# Designing a minibinder against phosphoribosylformylglycinamidine synthase

The target was phosphoribosylformylglycinamidine synthase, an enzyme of purine biosynthesis, and the sequence used may represent a single domain. The site lay along a beta strand, with neighbouring helix and loop residues.

Target sequence: MLMKHLMRGGTTMKFKALVFIRLRSQVDDSPGNAVRDACKRLSELDIKKLRLGKVIDIWIEAPDKEYAAKEVTRLSGRFLANTVMEDWYYELTEIDSFPQGVE

Starting binder, 78 residues: EPEPVFNPSPDGKEDNVELVADYLERAAKRGVSEERVQRVARLIREAAKDPEKGREALEELREINPPLAAAFEKILAQ

Folding the sequences together gives this model.
Amino acid sequence: MLMKHLMRGGTTMKFKALVFIRLRSQVDDSPGNAVRDACKRLSELDIKKLRLGKVIDIWIEAPDKEYAAKEVTRLSGRFLANTVMEDWYYELTEIDSFPQGVE
Amino acid sequence: EPEPVFNPSPDGKEDNVELVADYLERAAKRGVSEERVQRVARLIREAAKDPEKGREALEELREINPPLAAAFEKILAQ
């Protein structure tokens, strides 16, 4: 219904999703531990803990915010995050225009 | 108006509330003092072990960030 309407030239809206992905607390973070060790050698800070994560910027054209959210949720859970090892959340904001280099 | 969406872990109550608290701290809005943000974030983190702190945090969030409050309420309900 909505998908077919859009394919026929229906109106769309622009969104920005910012997806944050972090390892679950019980998952070992060997790369993070290596970074922590290196930083401690080069810094006077007593770094007690350091864990790496991902931030993913997504620009989306969709008929409405509900559609965009459903698709970002699906992408996050199926492709962007390893749900065995990682937790994720995102924020979704309607925007007026895409950044340069996007149509 | 950013709308947060969380994927809570069934076994990760402390991780879940940490994500919500982290979001609140990153998305602090104009008109909410840093002290209030820090206090509410602390309540959120403590909610994993103290349901009354969760209720208190939810009441605060409904005033300062309603979309986040709705997301947090779902997390508390699991």

The target's strand ran from Asp87 to Thr93 and included the aromatic stretch Trp88, Tyr89 and Tyr90. Nearby were its helical residues Lys65 and Thr73 and its loop residues Arg24 and Gln26. All structures and binding effects here were model predictions, so experiments might show something different. Each mutant was made from, and compared with, the best design so far, called the incumbent.

1. The first mutant had threonine in place of Asp11, in a loop, and aspartate in place of Arg26, in the first helix. The starting binder had no reliable placement on the target, so neither original residue had assignable contacts. Predicted affinity was lower. The mutant could not be placed either, leaving no structural explanation.

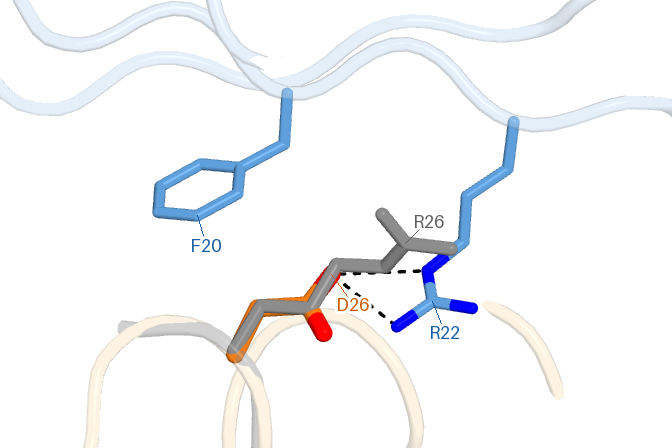
Aspartate in place of Arg26 near target Phe20 and Arg22, with the old binder laid onto the new pose (old side chain gray, new one orange, target residues blue). These views use one predicted model apiece and draw its polar contacts as dashes; the discussion ignores those that don't recur across predictions.

2. Glutamate in place of Lys49 reversed a charge in the second helix, at a position with no known partner. Predicted affinity was about the same. The binding mode remained uncertain, and the starting design stayed the incumbent.

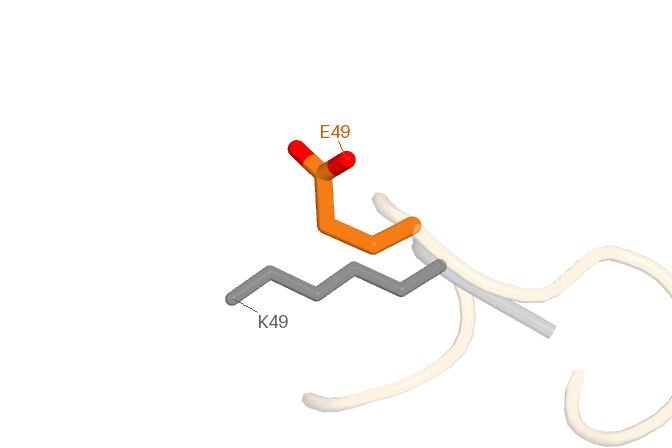
Glutamate in place of Lys49, with no target residue near enough to draw.

3. The first helix received asparagine in place of Asp15 and methionine in place of Leu19, both with undefined contacts. This mutant had higher predicted affinity and became the incumbent. A credible complex appeared, in which Asn15 hydrogen-bonded to target Ser25 and Met19 grazed target Asp87 and Trp88. Removing a negative charge near that aspartate may have helped, as may methionine's flexibility, but the two effects could not be separated.

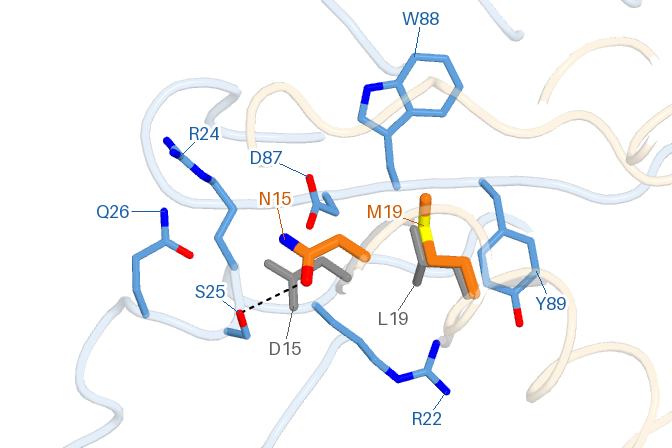
Asparagine in place of Asp15 and methionine in place of Leu19, near target Ser25, Asp87 and Trp88.

4. Histidine was put in place of Ser9, a loop residue that hydrogen-bonded to target Asp87. The result was lower predicted affinity. Histidine kept that bond, but the one between binder Arg26 and target Tyr89 disappeared, suggesting that the bulkier ring shifted the binder's seating.

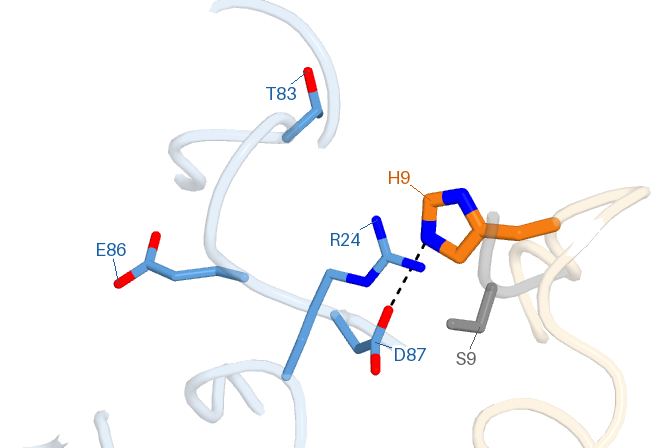
Histidine in place of Ser9, with target Arg24, Thr83, Glu86 and Asp87.

5. In the binder's strand, glutamine went in place of Phe6, whose ring rested against target Tyr89. Predicted affinity was far lower, and the binder no longer docked convincingly. A flexible polar amide was probably a poor substitute for a flat, nonpolar ring against this aromatic surface.

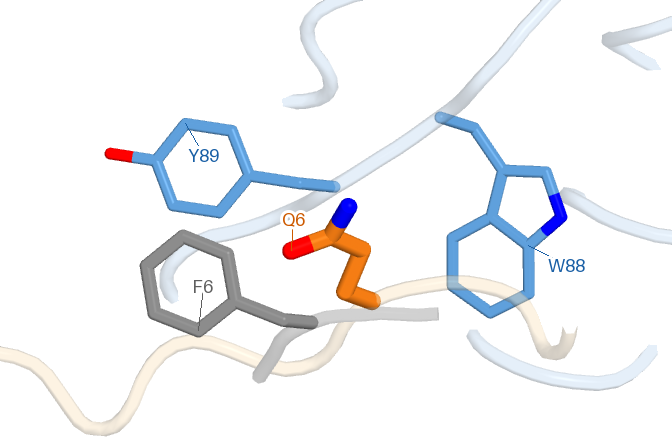
Glutamine in place of Phe6, beside target Trp88 and Tyr89.

6. This mutant combined tyrosine in place of Asn7 with arginine in place of Gln38. Asn7, just beyond the binder's strand, lay against target Trp88 and shared a backbone hydrogen bond with it, while Gln38, in the second helix, had no lasting contact. Predicted affinity came out lower, and the placement became uncertain. Crowding of the tryptophan by tyrosine was a plausible cause, although the arginine could not be excluded.

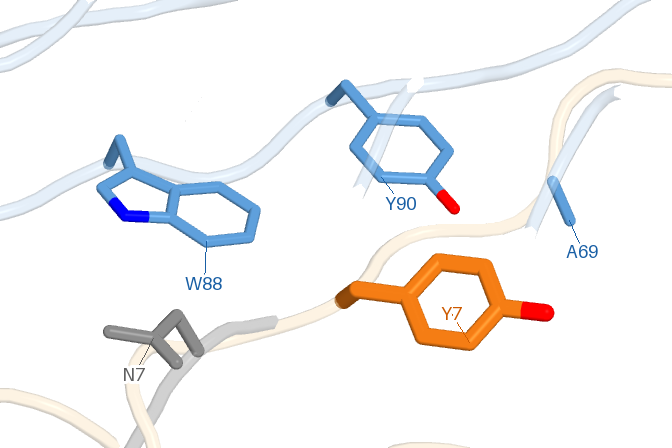
Tyrosine in place of Asn7 near target Ala69, Trp88 and Tyr90, with the mutant laid onto the earlier design's pose.

7. The first helix took arginine in place of Tyr23 and lysine in place of Arg26. Tyr23 had nestled against target Tyr89 and Glu91, hydrogen-bonding to the latter. Arg26 had hydrogen-bonded to target Tyr89 while sitting near the like charge of target Arg22. Together the mutations gave much lower predicted affinity, with no dependable complex. Losing the tyrosine's ring and hydroxyl seemed the likelier cause, since lysine preserved the charge at position 26, but neither mutation was tested alone.

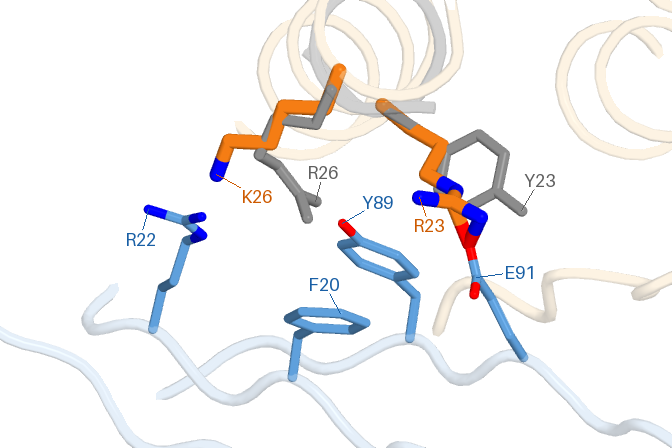
Arginine in place of Tyr23 and lysine in place of Arg26, with target Phe20, Arg22, Tyr89 and Glu91.

8. Arginine in place of Glu3 came with lysine in place of Asn7. Glu3, in the binder's strand, had leaned on target Lys65 in a salt bridge and bonded to the backbone of target Leu92, while Asn7 had paired with target Trp88. Predicted affinity was far lower, and no clear binding mode survived. Repulsion between the new arginine and the target's lysine offered one explanation, though the long side chain at position 7 may have contributed.

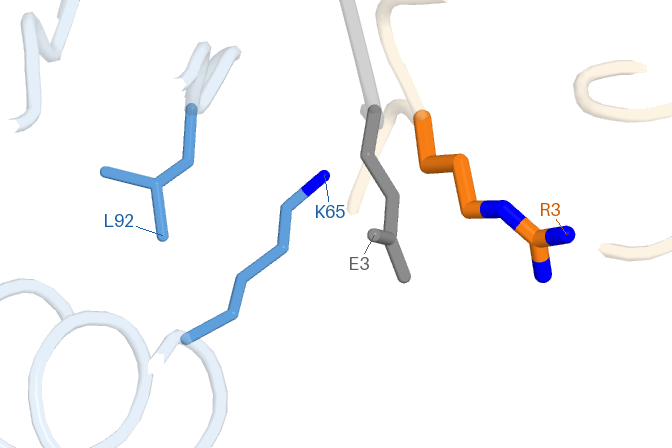
Arginine in place of Glu3, near target Lys65 and Leu92.

9. The next mutant carried tyrosine in place of Phe6, glutamate in place of Asn15 and aspartate in place of Met19. On the target, the phenylalanine had contacted Tyr89, the asparagine Ser25, and the methionine, lightly, Asp87 and Trp88. The combination had much lower predicted affinity and could not be docked reliably. New carboxylates near target Asp87 may have been repelled, but the altered ring could also have been responsible.

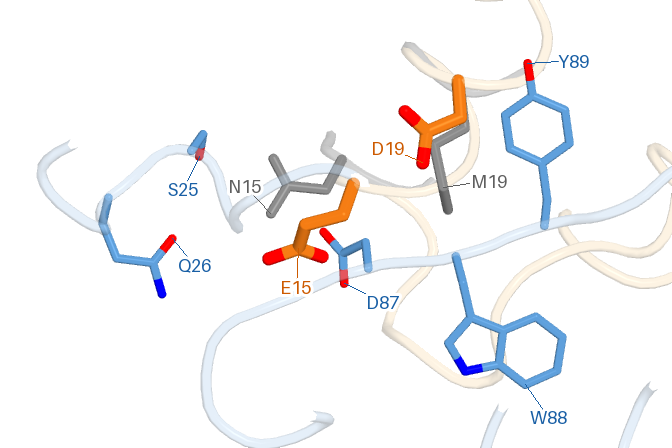
Aspartate in place of Met19 and glutamate in place of Asn15 near target Ser25, Gln26 and Asp87, with the mutant laid onto the earlier design's pose.

10. Near the amino terminus, phenylalanine went in place of Glu1, aspartate in place of Glu3 and asparagine in place of Ser9. Glu1 had brushed target Leu92, Glu3 had engaged target Lys65 and Leu92, and Ser9 had bonded to target Asp87. Predicted affinity was far lower. Without a trustworthy complex, the loss could not be traced to any one mutation.

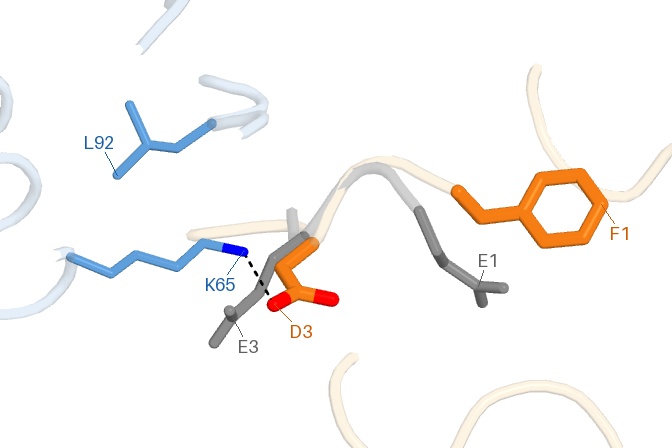
Aspartate in place of Glu3 and phenylalanine in place of Glu1, with target Lys65 and Leu92.

11. Tyrosine in place of Phe6, now alone, added just a hydroxyl to the ring that lay against target Tyr89. Predicted affinity was much lower, and the docking became unreliable. The position probably left little room for a polar group, which is costly to bury without a hydrogen-bond partner. This mutation could thus have accounted for mutant 9 by itself, weakening the case against the carboxylates there.

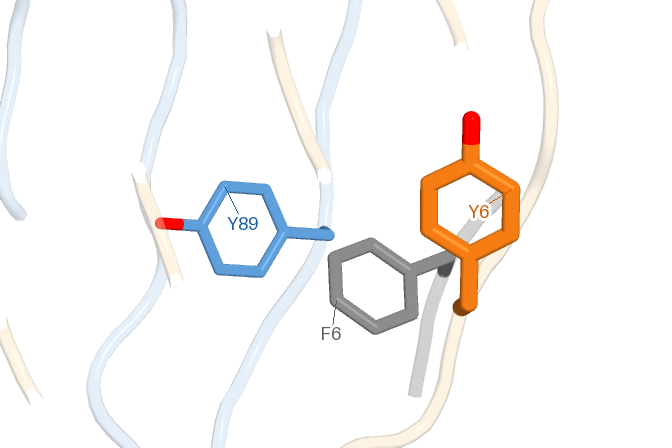
Tyrosine in place of Phe6, next to target Tyr89.

12. Valine in place of Pro4 was paired with alanine in place of Asn7. The proline, in the binder's strand, had skimmed target Tyr90 and Glu91, and the asparagine had met target Trp88. Predicted affinity was higher, and both mutations were carried forward. Val4 lightly touched target Tyr89 and Tyr90, and Ala7 kept the packing and backbone bond with target Trp88, although binder Ser9 lost its bond to target Asp87. Valine suits a strand better than proline does, and a backbone bond needs no polar side chain, so the pair may have steadied the strand pairing. Their separate shares were unknown.

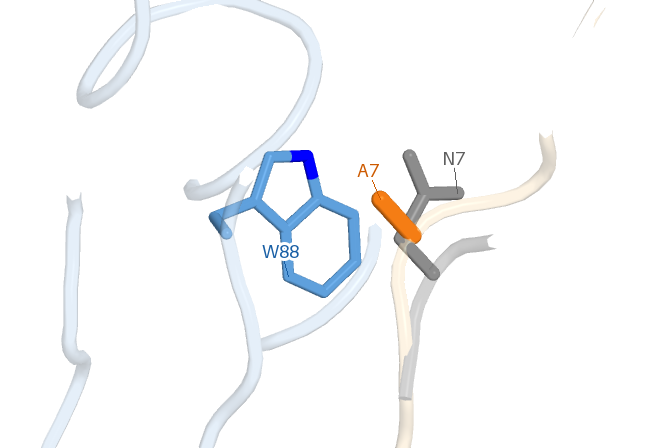
Alanine in place of Asn7, beside target Trp88.

13. Aspartate was tried alone in place of Glu3. In this incumbent, the glutamate rested on target Lys65 without a salt bridge and bonded to the backbone of target Leu92. Higher predicted affinity made this mutant the new incumbent. Asp3 kept the backbone bond and formed a salt bridge with the lysine, perhaps because the shorter side chain positioned its charge better. The same mutation had appeared in mutant 10, where its companions or the earlier background may have hidden its value.

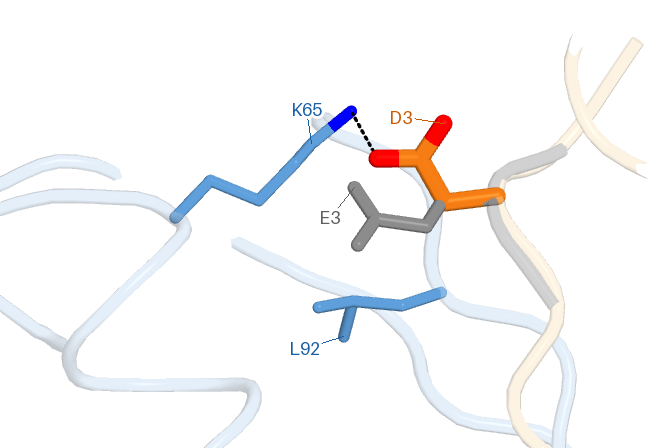
Aspartate in place of Glu3, with target Lys65 and Leu92.

14. Serine went in place of Ala71, a fourth-helix residue with no persistent target contact. Predicted affinity was essentially unchanged, and the mutation was not kept. Serine found no steady partner either, as expected away from the interface.

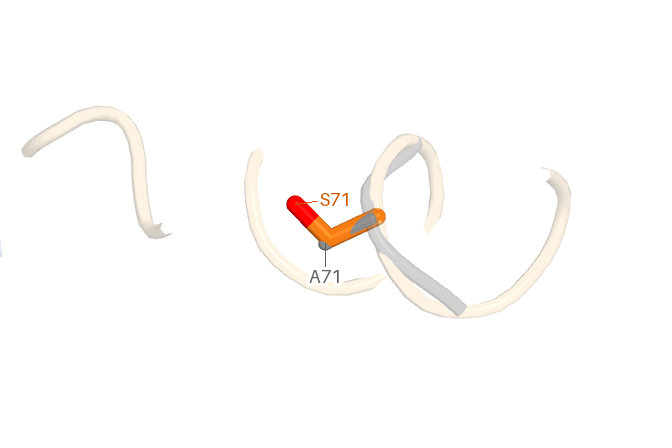
Serine in place of Ala71, with no target residue within drawing range.

15. This mutant had glutamine in place of Asn16 and aspartate in place of Arg26, both in the first helix, plus proline in place of Ala28 in the following loop. Arg26 had sat near the positive charge of target Arg22, while the other two had no stable contacts. Predicted affinity was higher, and all three mutations joined the incumbent. None of the new residues contacted the target steadily, so relief of charge repulsion was a reasonable guess, though a change in helix or loop shape was also possible. Asp26 had been part of the poorer mutant 1, so any benefit may have depended on context.

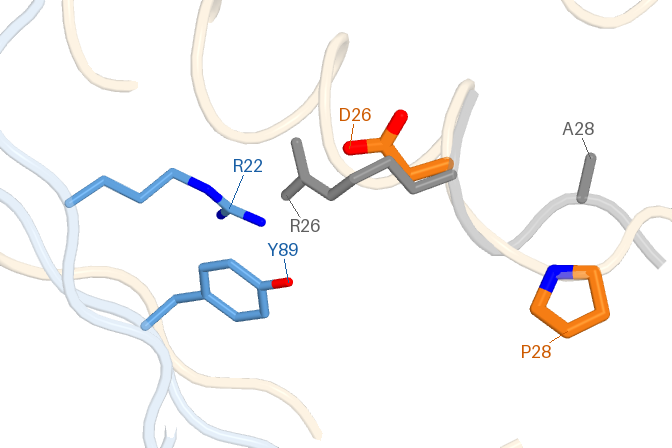
Aspartate in place of Arg26 and proline in place of Ala28, with target Arg22 and Tyr89.

16. Tyrosine in place of Phe6 returned on the updated incumbent, where the phenylalanine still pressed against target Tyr89. Once again predicted affinity was far lower, with no convincing complex. The intervening gains had apparently done nothing to accommodate the hydroxyl.

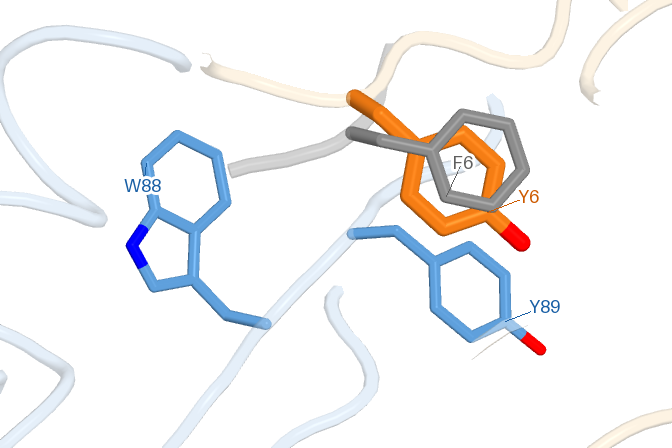
Tyrosine in place of Phe6, near target Trp88 and Tyr89.

17. Asparagine was put in place of Val4, which made only glancing contact with target Tyr89 and Tyr90. Much lower predicted affinity followed, and the binder lost its defined placement. Such light contacts hardly explained so large a loss. Asparagine favors strands less than valine and lacks proline's rigidity, so it may have loosened this segment, and it is also more polar than either.

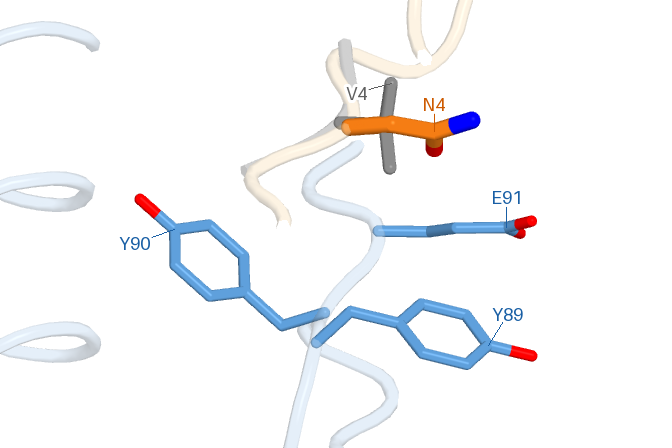
Asparagine in place of Val4, with target Tyr89, Tyr90 and Glu91.

The best design overall was mutant 15, with a confidently modelled interface and far higher predicted affinity than the start. It had accumulated Asp3, Val4, Ala7, Asn15, Gln16, Met19, Asp26 and Pro28.

Final sequence: EPDVVFAPSPDGKENQVEMVADYLEDAPKRGVSEERVQRVARLIREAAKDPEKGREALEELREINPPLAAAFEKILAQ

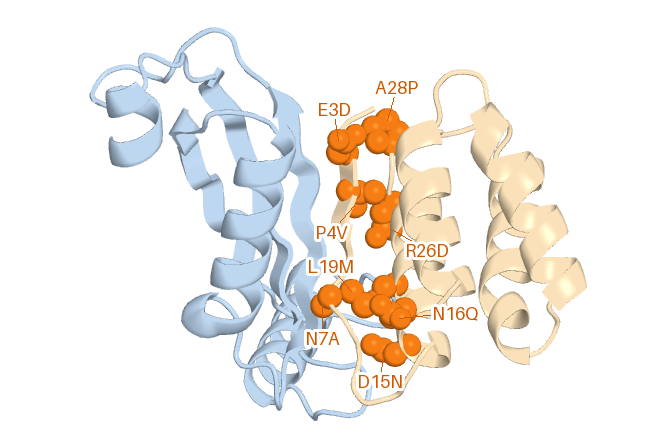
The whole final complex, with the target pale blue, the binder pale orange and side chains that differ from the start as orange spheres.

Against this target, the predictions favored a short binder strand paired with the target's own, through backbone hydrogen bonds from binder Asp3, Val5 and Ala7 to target Leu92, Tyr90 and Trp88, respectively. Along it, they preferred a short acidic side chain at position 3 to meet target Lys65, a nonpolar strand former at position 4 and, most clearly, phenylalanine at position 6 against target Tyr89. A small residue sufficed at position 7. Binder Pro2 also rested on target Glu91, and binder Asp11 formed a salt bridge with target Arg24, though neither was varied alone.

The binder's first helix completed the modelled interface. Tyr23 lay against target Tyr89 and Glu91 and hydrogen-bonded to the glutamate. Asn15 now hydrogen-bonded to target Asp87, against which Met19 packed. Here the predictions favored an aromatic hydrogen-bond donor at 23, a neutral amide at 15 and a flexible nonpolar chain at 19, all on evidence from combined mutations. They argued most firmly against polar substitutions at positions 4 and 6, even a single added hydroxyl at 6, and more tentatively against positive charge at 3 or 23 and bulky residues at 7 or 9.